The target is lactoylglutathione lyase from Pseudonocardia.

Target sequence: MDVGPPVIARISGAMLAVQDQDVMVGFFEKLGFCKTVDRALWPGARWVEVALPNAETSIVLTPARAYHREPDRLYTLTLSCHDLLATAETLRAAGIEVDGPTHEPSGSYIQVVDPEGRVLFVDDKADPAA

Starting minibinder sequence: DEYEELKEFAKEKAKKLLGNVDDDSLEVEKLGENEETGLVGFKIYDINNPSIIYYIPVYFEDGEPYSMAFRN

Predicted structure:
């Protein structure tokens, strides 16, 4: 049954409209992402992407003010890590506000506050479930 | 002219993204222009459904129009 490629190969990217692209790149770098694209569009507008090493998906950080819109107030994605306590300690040491870990029947997670006030959920499901 | 060609290209792209949209109902706003590269950014939406907005940078490469959404 595992024959041939799927019709869709990957999720290419997720968009996030931000107030300050450089500040948000710094935040994602603390989470382990790298800036993979930084291309000028017009004065005050850049195309910026961040991604995890070897990841198939990037996060596109769009410049809300240059697009004459408000920054996004919520994330539409969640992240996974291998160890919630170690991740929380690392991020707190980097000056990032983190709530949790929180343990629920559906799973465990932390809530990470980005520099613009959005809350990003990070669970411990980086390793495939059996 | 080149600007008007890019504007029309952006409008056609927006109509495909928005679906059943009459050309008469499109609002087109210029967001900016890069004088060095000729790239122009457009904000386009249907006046009848203004909660859905597309941001479409367009440019010429080798005489043909492209958008940033179609990276090489």

All structures and changes in binding described here are predicted by computation rather than measured in an experiment.

The binder mutant Asn34→Asp is predicted to bind more weakly than the starting design. Asn34, on the binder's first strand, hydrogen bonds to the backbone of target Leu41 and rests against target Trp42. With Asp there, the binder can no longer be placed on the target with confidence. Asp has nearly the same shape as Asn, but it is negatively charged and lacks the amide that donates hydrogen bonds, so a lost backbone bond or a charge beside a hydrophobic patch could be the cause.

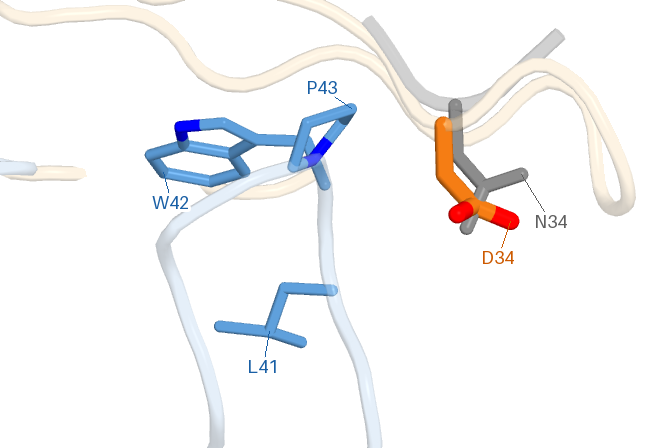
Asn34→Asp laid onto the earlier design's pose, with the old side chain in gray, the new one in orange, and target Leu41, Trp42 and Pro43 in blue. Only one of the repeated predictions is pictured each time, with dashes for its possible hydrogen bonds; the text follows the consensus of the predictions, so the two can differ.

Glu61→Lys leaves predicted binding about the same. Position 61 lies on the binder's third strand, and neither side chain keeps a steady contact with the target, which probably explains why the charge can be reversed. Elsewhere, binder Pro57 loses its packing against target Trp42 at no evident cost. The mutation is not kept.

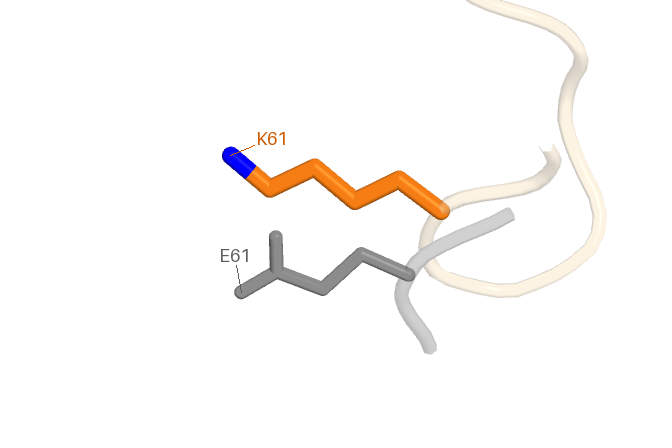
Glu61→Lys, with no target residue close enough to be drawn.

With Gly32→Val, the binder is predicted to bind more weakly. Gly32 sits on the first strand and only grazes target Trp42, and the mutant has no reliable modelled position on the target. Although valine might seem a good partner for an indole ring, the strand may pass too close to Trp42 to leave room for a branched side chain.

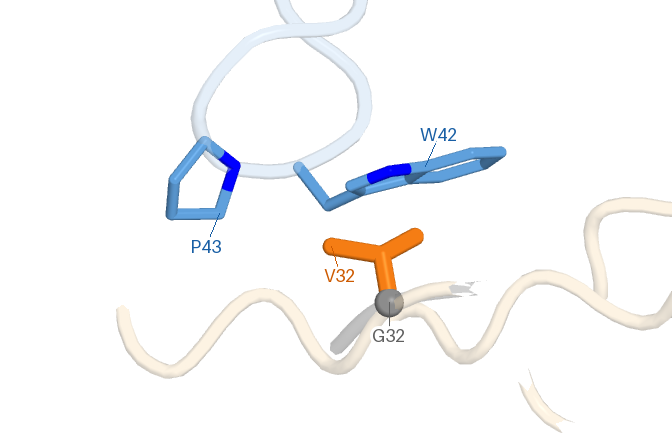
Gly32→Val laid onto the earlier design's pose, beside target Trp42 and Pro43.

The double mutant Gly32→Val/Asn34→Ile is also predicted to bind more weakly than the starting design. It gives no dependable model of the complex, so its new contacts are unknown. Isoleucine could in principle lie against target Trp42, but its side chain cannot replace the hydrogen bond from Asn34 to the backbone of target Leu41. Since Gly32→Val is unfavorable by itself, the result does not show what Ile34 contributes.

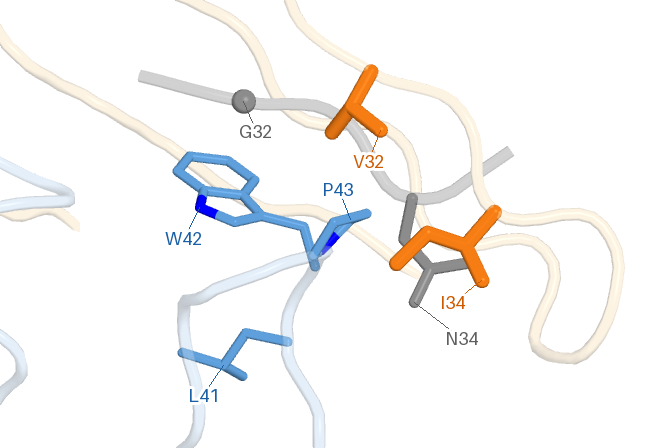
Gly32→Val/Asn34→Ile, with target Leu41, Trp42 and Pro43.

For Leu31→Asn/Leu39→Gln, the prediction is weaker binding. Binder Leu31, on the first strand, makes a backbone hydrogen bond to target Trp42 and nestles against target Trp42, Tyr67 and His68. Binder Leu39, on the second strand, covers target Leu41 and Trp42. Once both become polar amides, the binder's placement is uncertain. This largely aromatic and aliphatic surface probably needs nonpolar partners, though the two mutations cannot be judged separately.

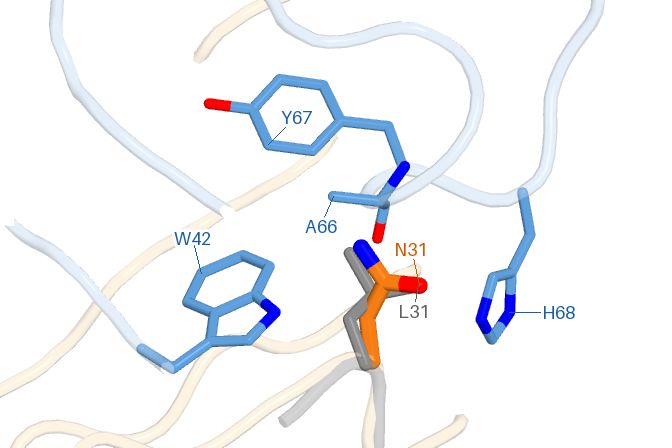
Leu31→Asn laid onto the earlier design's pose, with target Trp42, Ala66, Tyr67 and His68.

Gly41→Glu/Arg71→Tyr is predicted to bind more weakly. In the starting design, binder Gly41 on the second strand just brushes target Trp42, while binder Arg71 on the fourth strand has no lasting contact with the target. No convincing bound arrangement emerges for the mutant. A long, charged side chain in place of a glycine next to Trp42 is a plausible cause, but an effect of Tyr71 cannot be excluded.

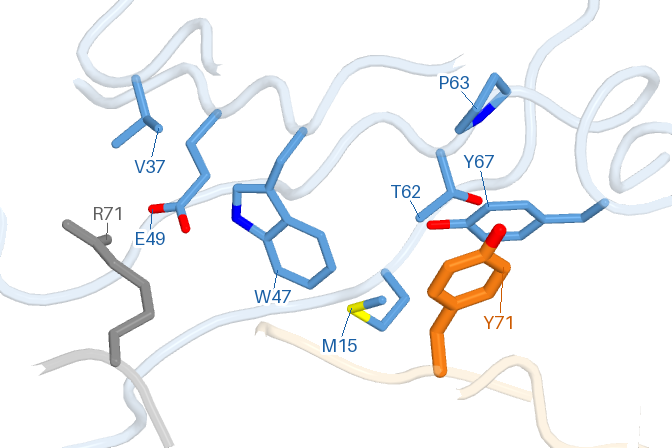
Arg71→Tyr laid onto the earlier design's pose, with target Met15, Val37, Trp47, Glu49, Thr62, Pro63 and Tyr67.

Leu39→Asp/Tyr55→His weakens predicted binding as well. Binder Leu39 normally lies against target Leu41 and Trp42, and binder Tyr55, on the third strand, against target Tyr67 and Arg69. The mutant's position is too uncertain to assign new contacts. Asp brings a charge to a hydrophobic contact and His offers a smaller ring than Tyr, so either or both may be responsible. The starting design remains the best design so far.

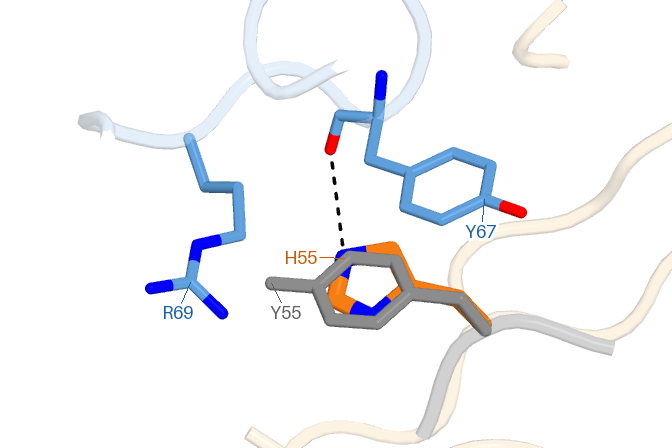
Tyr55→His, with target Tyr67 and Arg69.

The single mutant Leu31→Phe is predicted to bind more weakly. Leucine fits among target Trp42, Tyr67 and His68, whereas the phenylalanine version cannot be confidently positioned. Hydrophobic character alone therefore seems insufficient here. The larger, rigid ring may crowd those three target rings and disturb the backbone hydrogen bond between binder residue 31 and target Trp42.

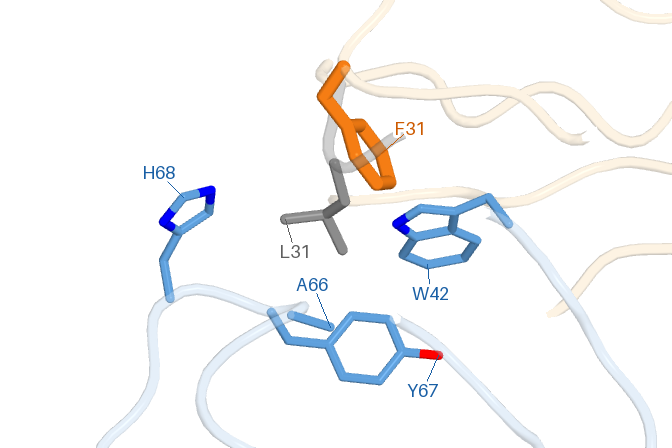
Leu31→Phe, with target Trp42, Ala66, Tyr67 and His68.

Met68→Phe/Arg71→Pro is predicted to bind more tightly than the starting design. Both positions are on the binder's fourth strand. Met68 lies against target Trp47, while Phe68 in this model makes only glancing contact with target Arg39 and Leu41. Neither Arg nor Pro at position 71 has a steady partner on the target, and binder Pro57 loses its packing against target Trp42. These contacts do not explain the gain, and neither mutation can be credited alone. Both are carried forward in the new best design so far.

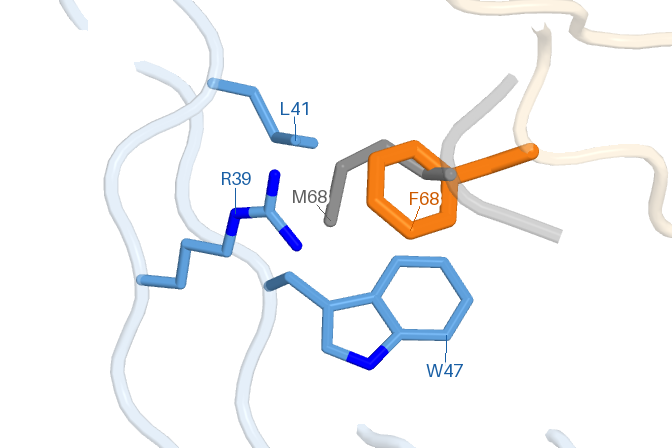
Met68→Phe, with target Arg39, Leu41 and Trp47.

Adding Pro57→His gives a mutant that is predicted to bind far more tightly than the best design so far. In that design Pro57, on the binder's third strand, hardly reaches target Trp42. His57 packs against target Leu41, Trp42 and Trp47 and forms a hydrogen bond to target Tyr67. The imidazole probably suits this spot because it offers both a flat face for the hydrophobic residues and a ring nitrogen for the tyrosine. Removing a proline, which fits poorly in most strands, may also help. His57 joins Phe68 and Pro71 in the best design so far.

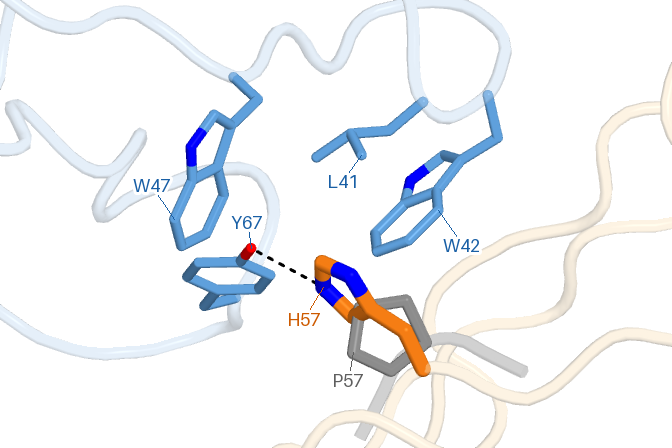
Pro57→His, with target Leu41, Trp42, Trp47 and Tyr67.

On this background, Glu61→Lys makes no appreciable difference to predicted binding. Residue 61 again has no consistent target contact in either form. Binder Phe70 gains packing against target Thr62, while binder Asn72 loses a hydrogen bond to target Arg69. These shifts may offset each other or simply matter little, and Glu61 stays.

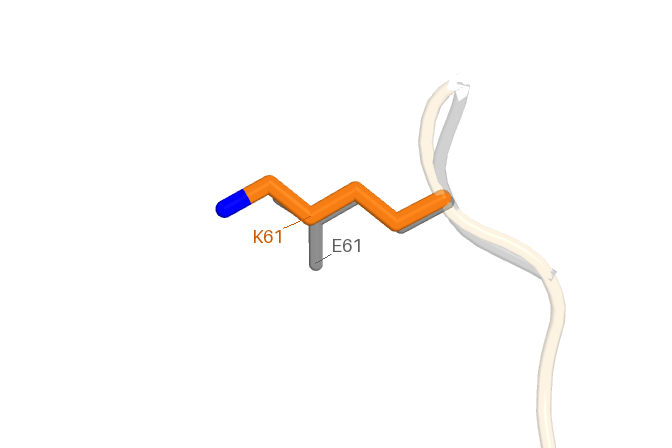
Glu61→Lys, with no target residue near enough to appear.

The Asp1→Ser mutant is predicted to bind about as tightly as the best design so far. Neither residue, in the loop at the binder's N terminus, holds a contact with the target, so the lost negative charge presumably has little bearing on the interface. The mutation is not carried forward.

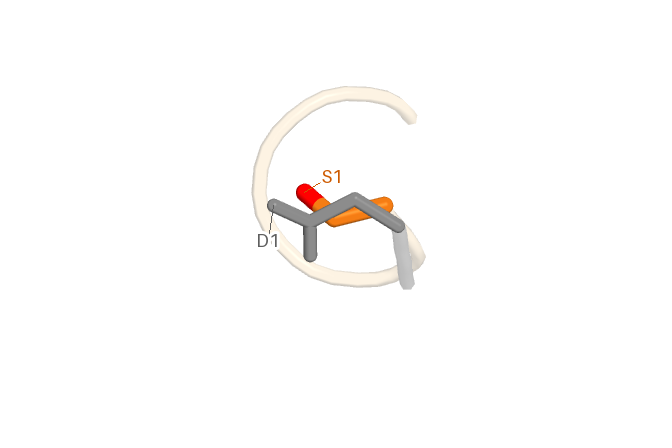
Asp1→Ser, with no target residue within drawing range.

With His57→Phe, the binder is predicted to bind more weakly than the best design so far. Phe57 still lies against target Leu41, Trp42 and Trp47, and it also touches target Tyr67, but the hydrogen bond to Tyr67 is gone. Because the packing partners are preserved, the comparison suggests that the polar interaction is part of what histidine contributes, and that a more hydrophobic ring does not make up for it. His57 is retained.

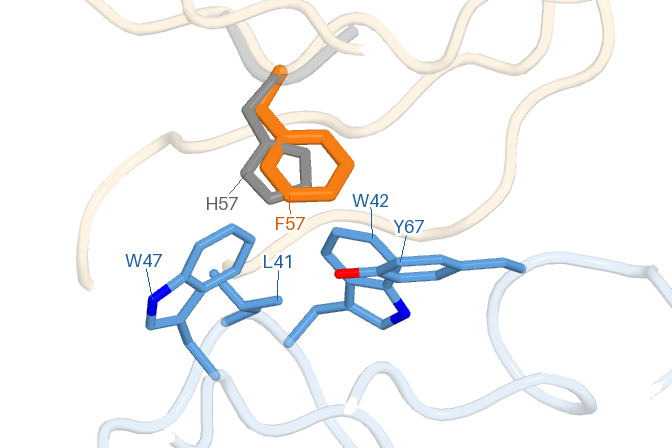
His57→Phe, with target Leu41, Trp42, Trp47 and Tyr67.

Glu2→Asp/Glu5→Arg leaves predicted binding essentially unchanged. Both positions are on the binder's first helix and have no stable contact with the target before or after. That is probably why shortening one acidic side chain and reversing the charge of the other has so little effect. Neither mutation is kept.

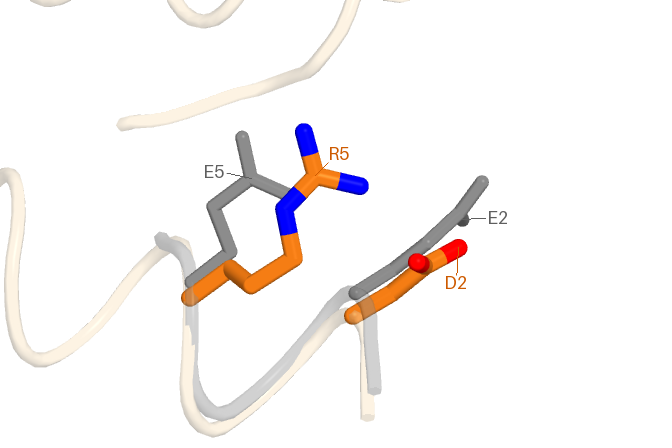
Glu2→Asp/Glu5→Arg, with no target residue close enough to be shown.

For Ser25→Thr, predicted binding is about level with the best design so far. The mutation keeps a hydroxyl and adds a methyl group in a binder loop, where neither residue engages the target in a steady way. Ser25 stays.

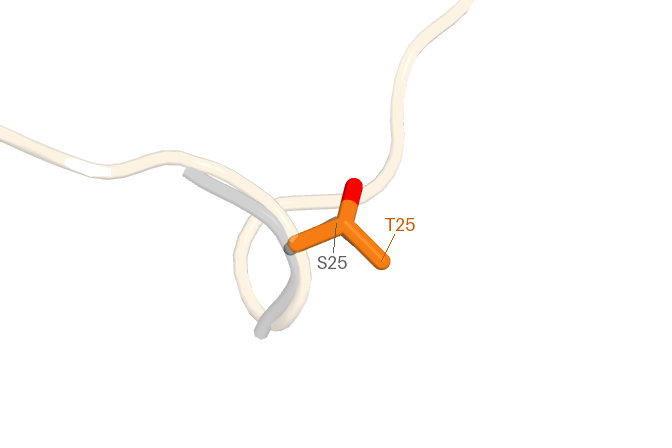
Ser25→Thr, with no target residue near enough to be drawn.

Glu29→Asp is predicted to bind about as tightly as the best design so far. Glu29, on the binder's first strand, both hydrogen bonds to and leans against His68, in a loop of the target. The shorter Asp keeps the hydrogen bond and gives up the packing, which suggests that this packing adds little. The mutation is not adopted.

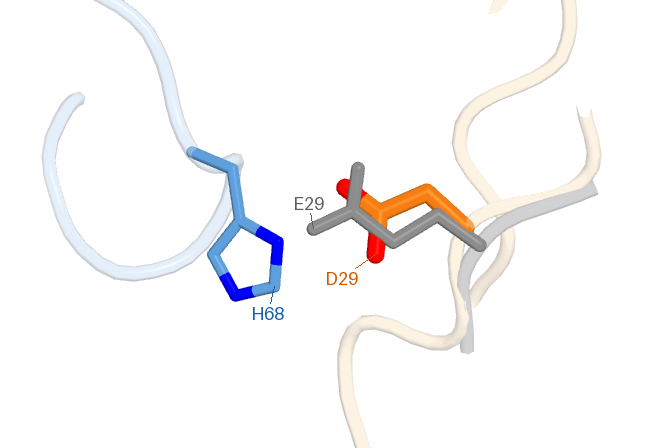
Glu29→Asp, with target His68.

Glu29→Thr likewise leaves predicted binding about the same. Thr29 only skims target His68, with neither the hydrogen bond nor the packing of Glu29. Taken with the Asp mutant, this implies that the hydrogen bond is dispensable too, perhaps because water can satisfy these polar groups about equally well. Glu29 is left in place.

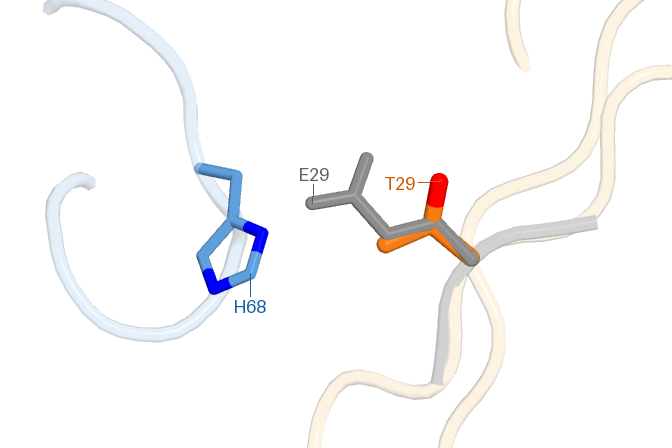
Glu29→Thr, with target His68.

The best design overall is the starting minibinder with Pro57→His/Met68→Phe/Arg71→Pro. It is predicted to bind far more tightly than the starting design, and its interface is modelled with confidence.

Final sequence: DEYEELKEFAKEKAKKLLGNVDDDSLEVEKLGENEETGLVGFKIYDINNPSIIYYIHVYFEDGEPYSFAFPN

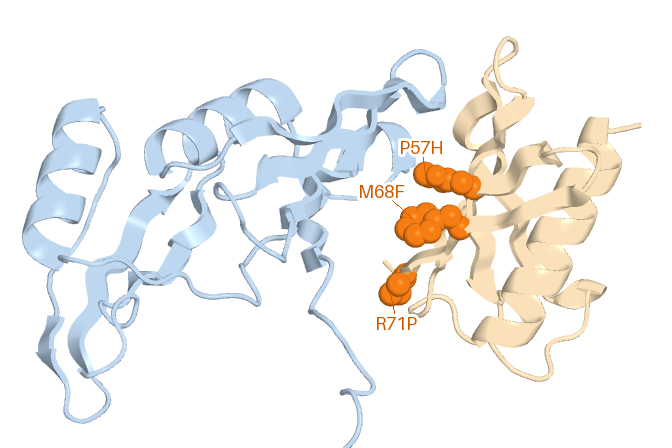
The whole final complex, with the target in pale blue, the binder in pale orange, and the side chains changed by Pro57→His/Met68→Phe/Arg71→Pro as orange spheres.

Against this target, the predictions favor a binder whose strands cover the hydrophobic patch formed by target Leu41, Trp42 and Trp47, all in strands, and the helical Tyr67. The clearest preference is at binder position 57, where histidine packs against the first three and hydrogen bonds to Tyr67, and is favored over both proline and phenylalanine. Around target Trp42, the predictions favor keeping leucine at binder positions 31 and 39, asparagine at 34 for its hydrogen bond to the target backbone, and glycine at 32 and 41. The evidence for binder positions 39 and 41 comes only from double mutants, as does that for keeping binder Tyr55 against target Tyr67 and Arg69.

In the final model, binder Phe68 rests on target Trp47 and binder Phe70 on target Met15, Trp47 and Tyr67, extending the aromatic cover, although Phe68 is supported only as a pair with Pro71. Polar contacts reach the target's loop, with binder Glu29 bonding to His68, binder Lys43 to the His68 backbone, and binder Asn72 to Arg69. Of these, position 29 tolerates Asp or Thr, and the mutations tried away from the interface at binder positions 1, 2, 5, 25 and 61 bring no predicted gain. The predictions argue against adding charge beside target Trp42, making the two leucines polar, adding bulk at binder positions 31 and 32, and giving up the hydrogen bond from binder His57 to target Tyr67.